Side-chain replacements in a minibinder against 6-carboxy-5,6,7,8-tetrahydropterin synthase

The target was bacterial 6-carboxy-5,6,7,8-tetrahydropterin synthase, an enzyme of queuosine biosynthesis.

Target sequence: MLLRKEFTFDAAHNLVEYHGKCERLHGHTYKLAVTLKGIPDKEGMIIDFCEVSSLVREKVVSKLDHAYLNDIVPQPTAEYIARWVWEQVEEPLRRPNCTLWSVEVWETATSCAVLTAEDFDRA

The site combined strand residues Asp10 to Ala12 and His26 to Thr29 with two target loops, one bearing Arg24 and Leu25, the other running from Asp65 to Tyr68. Ser62, Lys63 and Asp71 lay in adjoining target helices. The binder was a 65-residue miniprotein.

Starting sequence: GYNFDPDRSPRAAYDYLYRRVRGDPHLAMVLRILEEMLTRVLRDGRASDRYRFRRLAERFDRRSQ

In silico complex, binder last:
Amino acid sequence: MLLRKEFTFDAAHNLVEYHGKCERLHGHTYKLAVTLKGIPDKEGMIIDFCEVSSLVREKVVSKLDHAYLNDIVPQPTAEYIARWVWEQVEEPLRRPNCTLWSVEVWETATSCAVLTAEDFDRA
Amino acid sequence: GYNFDPDRSPRAAYDYLYRRVRGDPHLAMVLRILEEMLTRVLRDGRASDRYRFRRLAERFDRRSQ
Repeated sequence: MLLRKEFTFDAAHNLVEYHGKCERLHGHTYKLAVTLKGIPDKEGMIIDFCEVSSLVREKVVSKLDHAYLNDIVPQPTAEYIARWVWEQVEEPLRRPNCTLWSVEVWETATSCAVLTAEDFDRA
Repeated sequence: GYNFDPDRSPRAAYDYLYRRVRGDPHLAMVLRILEEMLTRVLRDGRASDRYRFRRLAERFDRRSQ
């Protein structure tokens, strides 16, 4: 069973050294989706949504919201932001009954990067 | 004069940037982020909010020159 929680944050970035030049400074409203895979516990929950919200807000949203992303993620593409988010929340969200399944980062309403647990199986 | 110093004068820095680039759609979202950060800086003045405001304002200023 999958459990999904969504977040938003506003941030700016530019891709540095693209064709040897700085790309234009852009702002986006990002959507972040964190999905856990697990089995409900005795209370019928995979994990408490309030606990997920607290952890993701503390580890991710509080750092990225209203930030210049290049100071936090060296190449802040949606793909590398998703990897950074995964690295912040994977261990804090781990429980005996659930693990992190995917992180989605949307730069626009129609464009996202999706990082899944399978992407790490090829190491 | 207008010394661009977003740490010492965050409102003056914002007003300077607003006048220079108003109507630029590429920077409209960045300007909104700066305005919201200005509100946080003036309300609480926490070091992290001031740092984020300064960094983004400096990048914005360099972009507009």

Its second helix met the strands and both loops, while its third lay against target Leu25, Tyr68 and their neighbours. Every structure and binding outcome described here was predicted by computation, and none was measured. Each mutant was compared with the working design, meaning the best sequence up to that point.

1. Serine in place of Ile33 was computed to be unfavorable. In the starting design, this second-helix isoleucine rested against target Asp10, Ala11 and His66, spanning a strand and a loop. The mutant could not be placed reliably on the target, but a small polar side chain probably filled that space poorly. Isoleucine was retained.

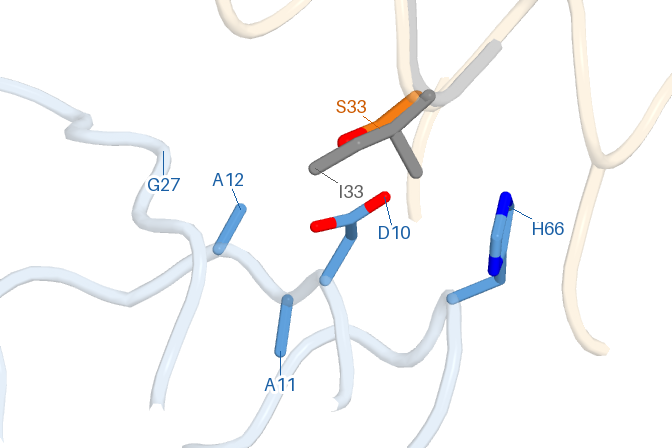
Serine (orange) in place of Ile33 (gray), overlaid on the earlier design's pose, with target Asp10, Ala11, Ala12, Gly27 and His66 in blue. Here and below, any dashes link polar atoms that lie close in one sampled model; the text goes by what most predictions agree on, which may be fewer bonds.

2. Alanine in place of Arg63 increased predicted affinity and entered the working design. Both residues touched target Leu25 from the third helix, suggesting that a methyl group sufficed beside this hydrophobic side chain. Elsewhere, binder Val30 reached target Ala12 and binder Arg40 gained hydrogen bonds to the backbone of target Asp65 and His66, although binder Ile33 lost contact with target Asp10.

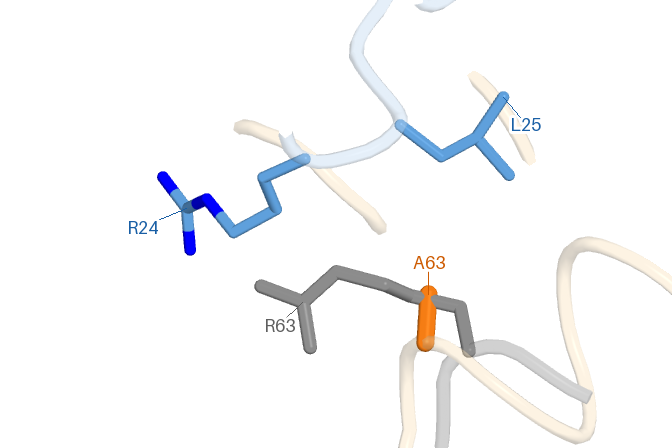
Alanine in place of Arg63, with target Arg24 and Leu25.

3. With leucine in place of Glu36 and lysine in place of Arg55, predicted binding was weaker. Glu36, on the second helix, had lain against target His66, and Arg55, on the third, had formed a salt bridge with target Asp71. No dependable arrangement emerged for the mutant, so the loss could not be assigned to either replacement, and neither was kept.

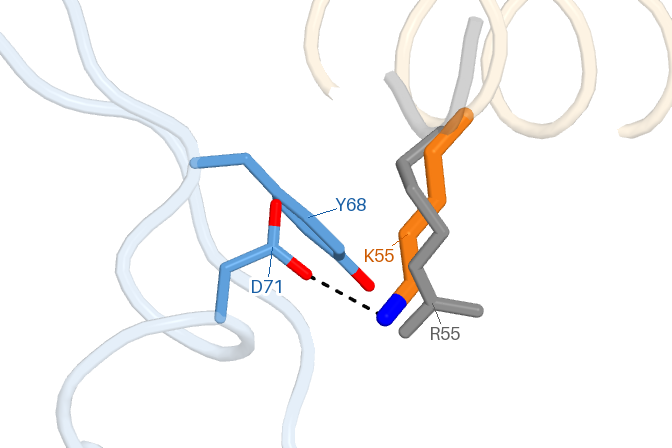
Lysine in place of Arg55, with target Tyr68 and Asp71.

4. Isoleucine in place of Phe60 gave a predicted gain and was carried forward. The aromatic ring had pressed on target Leu25 from the third helix, whereas isoleucine only grazed it. Binder Leu27 now made contact with that leucine, while binder Leu56 lost target Ala12. The smaller side chain may have let its neighbours settle more comfortably around target Leu25.

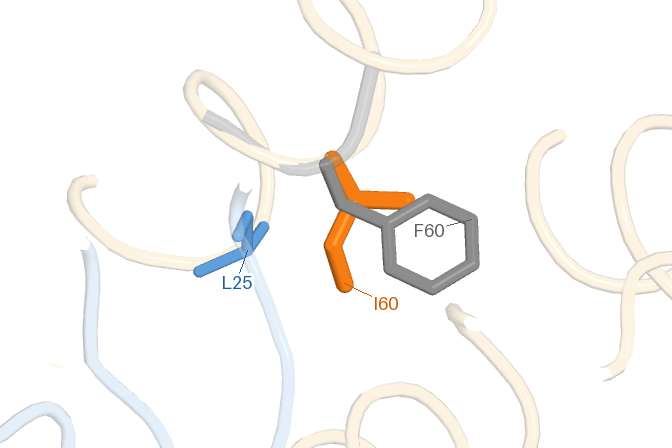
Isoleucine in place of Phe60, with target Leu25.

5. Aspartate in place of Leu56 decreased predicted affinity sharply. This third-helix leucine had fitted against target Leu25 and Tyr68, and the mutant had no trustworthy position on the target. Placing a carboxylate between these largely nonpolar side chains would probably strip it of water without supplying a compensating charge.

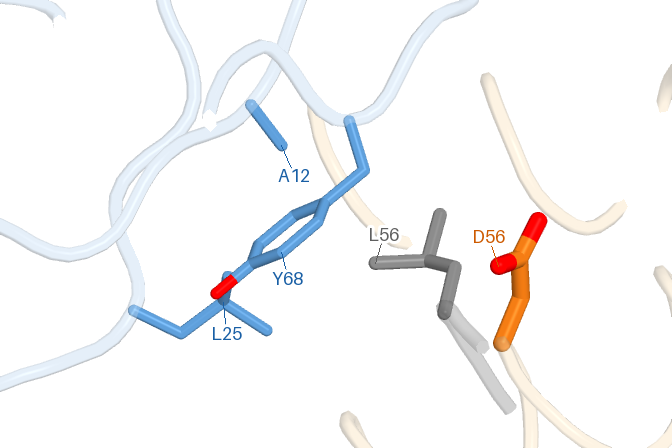
Aspartate in place of Leu56, with target Ala12, Leu25 and Tyr68.

6. The mutant with valine in place of Leu27 was predicted to bind more weakly. Leucine had reached target Leu25 from early in the second helix, but valine made no consistent contact with the target. Since both are hydrophobic, the shorter reach of valine was a likely cause, perhaps compounded by its lower preference for helices.

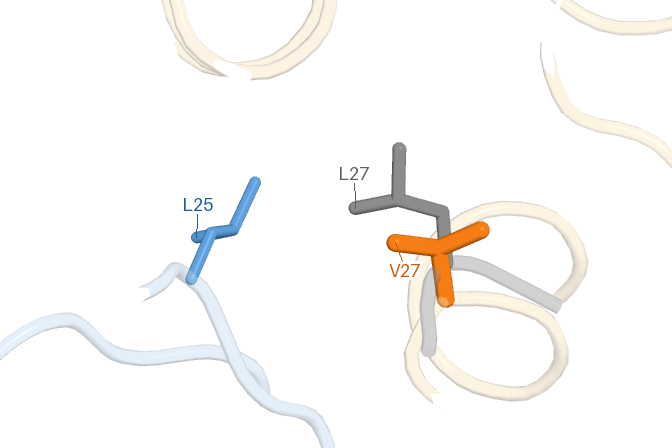
Valine in place of Leu27, with target Leu25.

7. Methionine in place of Leu56 produced a predicted loss. It preserved the contact with target Tyr68 but not that with target Leu25. Binder Met29 also lost target His28, and binder Arg40 lost its hydrogen bond to the backbone of target His66. Hydrophobicity alone thus seemed insufficient, and the branched shape of leucine probably fitted better than a flexible, unbranched chain.

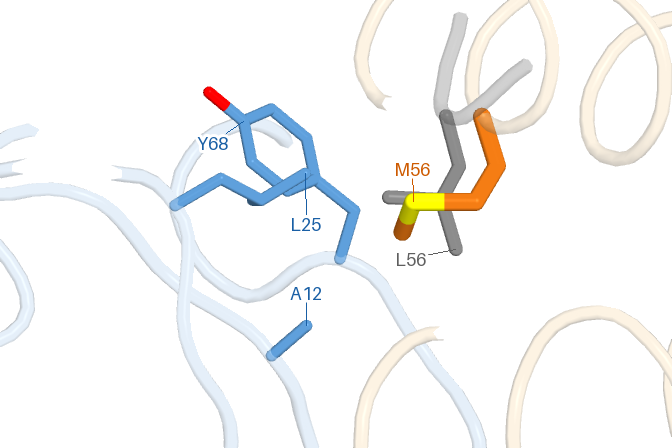
Methionine in place of Leu56, with target Ala12, Leu25 and Tyr68.

8. Valine in place of Ile33, together with leucine in place of Glu36, was computed to be strongly unfavorable. In the working design, Ile33 contacted target Asp10, Ala11, Ala12, His66 and Ala67, and Glu36 adjoined the same histidine. The mutant complex was too uncertain to interpret. Shortening the isoleucine may have loosened the packing, but its effect could not be separated from that of removing the glutamate.

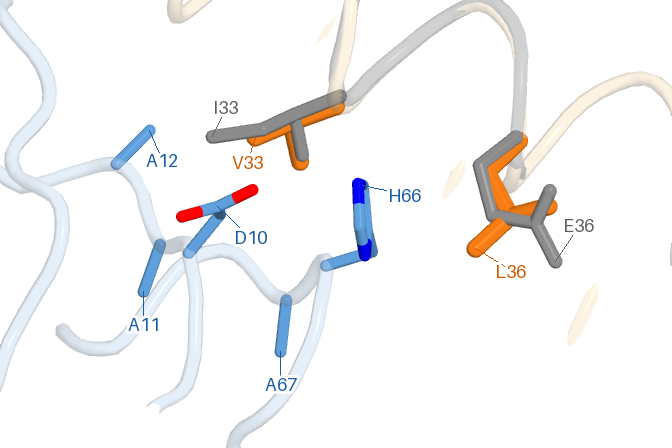
Valine in place of Ile33 and leucine in place of Glu36, with target Asp10 to Ala12, His66 and Ala67.

9. Tryptophan in place of Val30 and isoleucine in place of Arg59 made predicted binding much weaker. From the second helix, Val30 had nestled against target Ala12, Leu25 and His26, while Arg59, on the third, had lain along target Tyr68 and hydrogen-bonded to it. The mutant found no reliable binding position. Crowding by the large indole ring was plausible, although either replacement could have contributed.

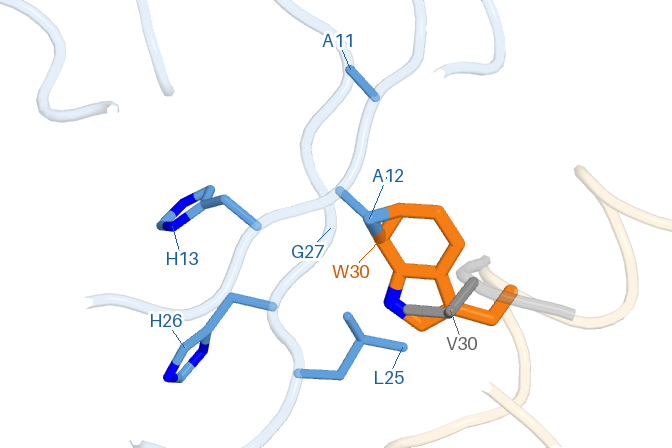
Tryptophan in place of Val30, with target Ala11 to His13 and Leu25 to Gly27.

10. Serine in place of Ile33, now in the design carrying Ala63 and Ile60, caused a large predicted loss. Serine touched and hydrogen-bonded to target His66 but gave up the contacts with target Asp10, Ala11, Ala12 and Ala67. Among the surrounding changes, binder Arg40 gained a salt bridge to target Asp65 and binder Val30 lost target His26. The new polar interactions apparently could not make up for the broad packing of isoleucine.

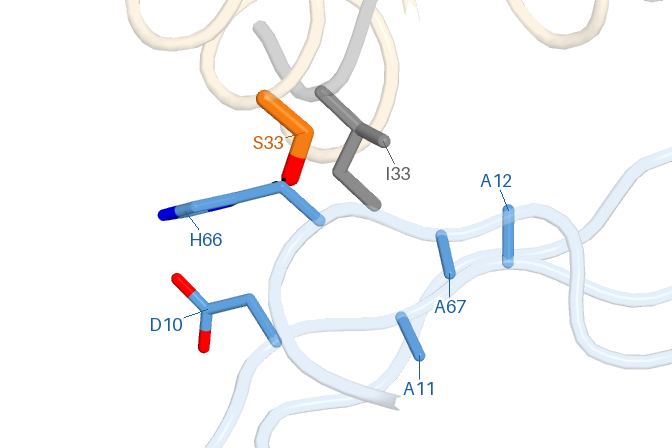
Serine in place of Ile33, with target Asp10 to Ala12, His66 and Ala67.

11. With asparagine in place of Arg40, predicted affinity decreased. The arginine had extended from the second helix to hydrogen-bond with the backbone of target Asp65 and His66, whereas asparagine held no lasting contact. An amide can also donate hydrogen bonds, but this one was probably too short to reach the loop.

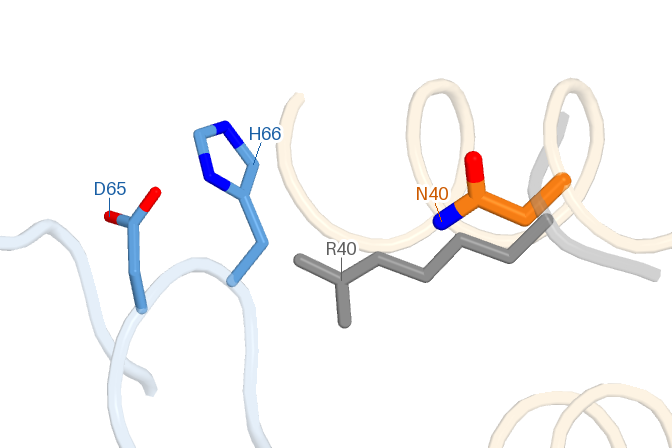
Asparagine in place of Arg40, with target Asp65 and His66.

12. Asparagine in place of Ile33 was computed to be highly unfavorable. The isoleucine had joined the target's Asp10 to Ala12 strand with its His66 and Ala67, and no credible complex was obtained for the mutant. Because asparagine is nearer to isoleucine in size than serine is, the result suggested that this position needed nonpolar character as well as bulk.

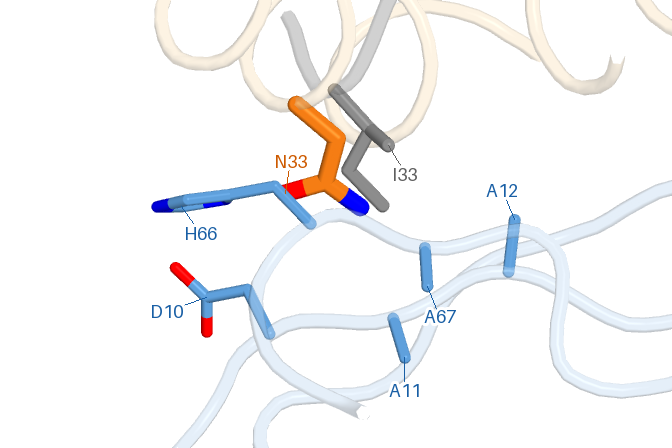
Asparagine in place of Ile33, with target Asp10 to Ala12, His66 and Ala67.

13. The mutant with tryptophan in place of Leu56 was predicted to bind far more weakly. On the target, tryptophan kept Tyr68, reached Ala12 and Ala67 and hydrogen-bonded to the His66 backbone, but it lost Leu25. Binder Val30 and Ile33 both lost target Ala12. The bulky ring seemed to make its contacts at the expense of the second helix, and a new salt bridge from binder Arg59 to target Asp71 did not compensate.

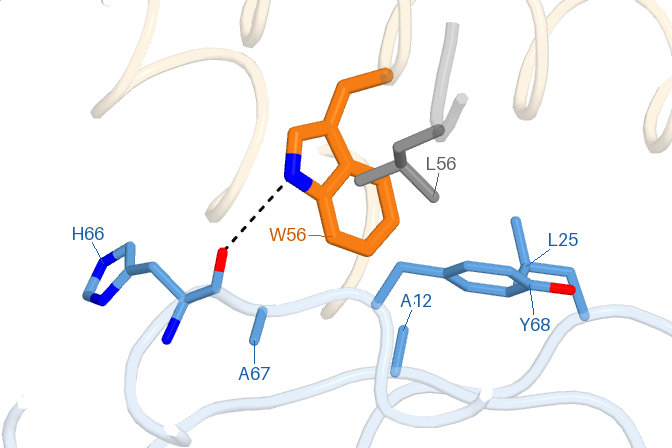
Tryptophan in place of Leu56, with target Ala12, Leu25 and His66 to Tyr68.

14. Threonine in place of Met37 and alanine in place of Arg59 made predicted binding stronger, and both joined the working design. On the second helix, Met37 had contacted target Ala67, whereas threonine only brushed target His66. Ala59 gave up the hydrogen bond to target Tyr68 but sat against both that ring and target Leu25. Binder Glu36 gained a hydrogen bond to target His66, while approaching the like charge of target Asp10. A small nonpolar residue may have suited position 59, but neither replacement was tested alone.

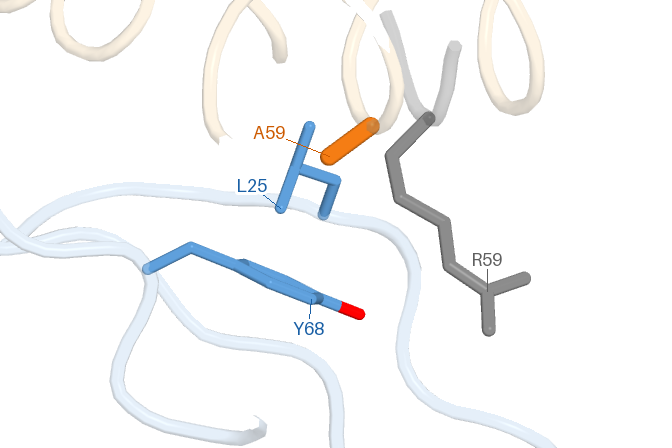
Alanine in place of Arg59, with target Leu25 and Tyr68.

15. Phenylalanine in place of Tyr51, together with lysine in place of Arg52, was computed to be favorable, and this third-helix pair was carried forward. Either aromatic residue made only marginal contact with target Asp71. Lysine, like arginine, hydrogen-bonded to the backbone of target Ser62 and Asp65 and lay against target His66 and Ala67. The unchanged contacts did not explain the gain.

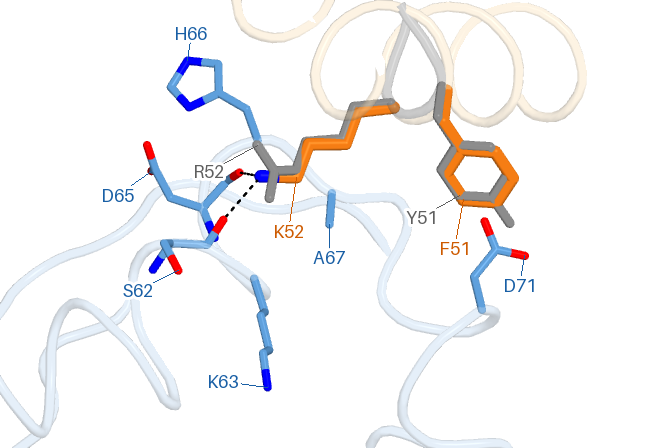
Phenylalanine in place of Tyr51 and lysine in place of Arg52, with target Ser62, Lys63, Asp65 to Ala67 and Asp71.

16. Serine in place of Leu56 and glutamine in place of Ala59 decreased predicted affinity. Leu56 by now rested on target Ala67 and Tyr68, whereas serine scarcely reached target His66 and Tyr68. Glutamine maintained the contacts of alanine with target Leu25 and Tyr68. Lost packing at position 56 was therefore the more visible explanation, though a cost from glutamine could not be excluded.

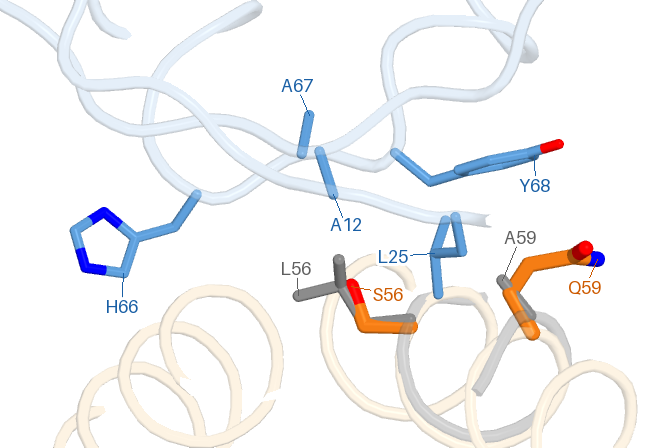
Serine in place of Leu56 and glutamine in place of Ala59, with target Ala12, Leu25 and His66 to Tyr68.

17. Histidine in place of Val30, combined with leucine in place of Glu36, led to a large predicted loss. Val30 had sat against target Ala12, Leu25 and His26, and Glu36 had hydrogen-bonded to target His66 while lying near target Asp10. The mutant's placement was uncertain. Any relief of charge repulsion was presumably outweighed by the larger, polar ring at position 30, the missing hydrogen bond, or both.

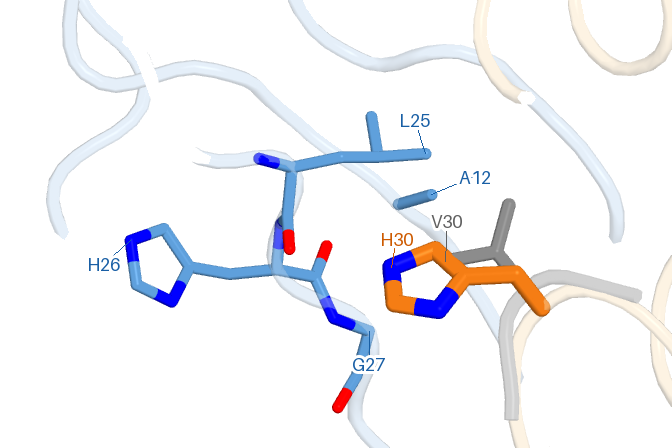
Histidine in place of Val30, with target Ala12 and Leu25 to Gly27.

18. Glutamate in place of the binder's His26 left predicted affinity essentially unchanged, and was not adopted. This second-helix histidine had touched and hydrogen-bonded to target Arg24. Glutamate formed no salt bridge there despite its complementary charge, and only skimmed target Leu25, which suggested that the histidine's contacts were dispensable.

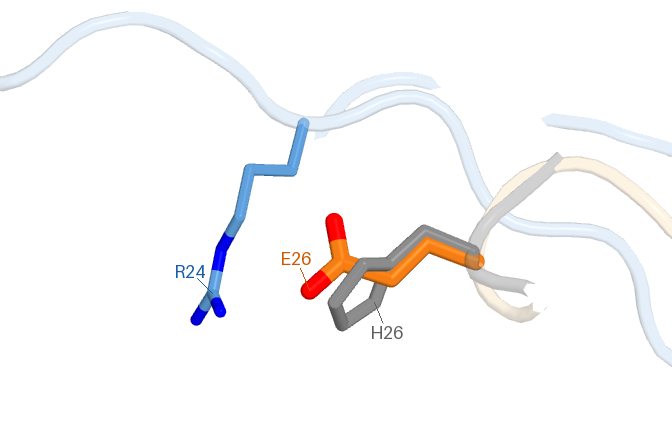
Glutamate in place of binder His26, with target Arg24.

19. With asparagine in place of Val21, predicted binding was about the same, and valine was retained. The position lay on the first helix, where neither residue made persistent contact with the target. Its separation from the interface probably explained why the change in polarity mattered so little.

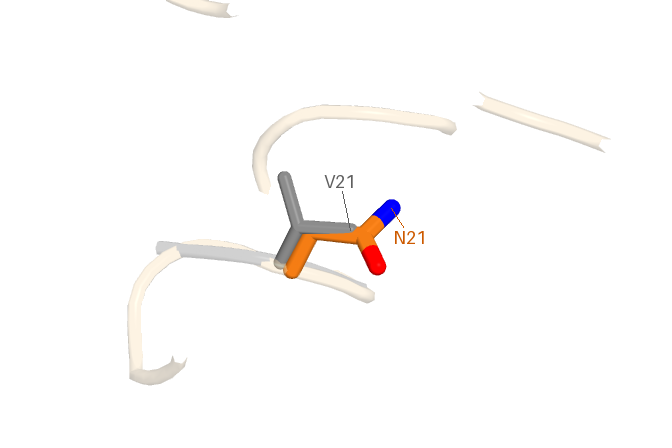
Asparagine in place of Val21, with no target residue near enough to be drawn.

The best design overall was mutant 15, which carried Thr37, Phe51, Lys52, Ala59, Ile60 and Ala63. Its interface was modelled with confidence, and it was predicted to bind far more tightly than the starting design.

Final sequence: GYNFDPDRSPRAAYDYLYRRVRGDPHLAMVLRILEETLTRVLRDGRASDRFKFRRLAEAIDRASQ

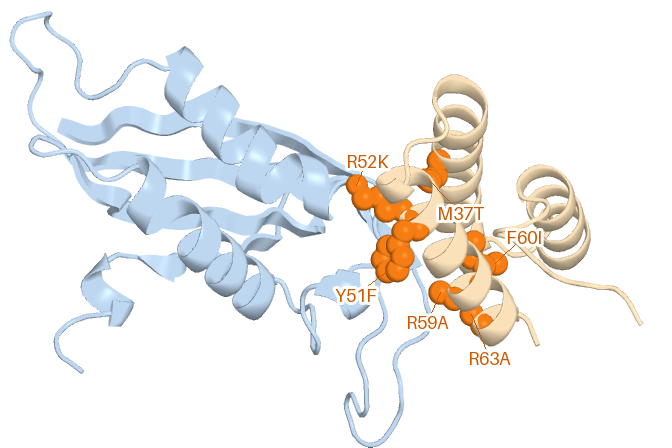
The final complex, with the target in pale blue, the binder in pale orange and side chains differing from the start as orange spheres.

Taken together, the predictions favored a core of medium-sized, branched hydrophobic residues. The clearest cases were binder Ile33, between the target's Asp10 strand and His66 loop, and binder Leu56, against target Tyr68. Target Leu25 was best surrounded by aliphatic side chains, with leucine at binder position 27, isoleucine at 60 and alanine at 63. Binder Val30 and Ala59 completed that cluster, although they were varied only in pairs with other positions.

Around this core, the predictions favored long, basic side chains, with binder Arg40 and Lys52 reaching the target's Asp65 loop. Binder Arg55 paired with target Asp71, and binder Met29 covered target Gly27 to Thr29, but their separate contributions were not established. The computed results argued against small polar residues at binder position 33, against charged, oversized or unbranched residues at 56, and against shortening 27 or 40. Less directly, they also discouraged large rings at 30 and leucine at 36, which appeared only in unfavorable double mutants.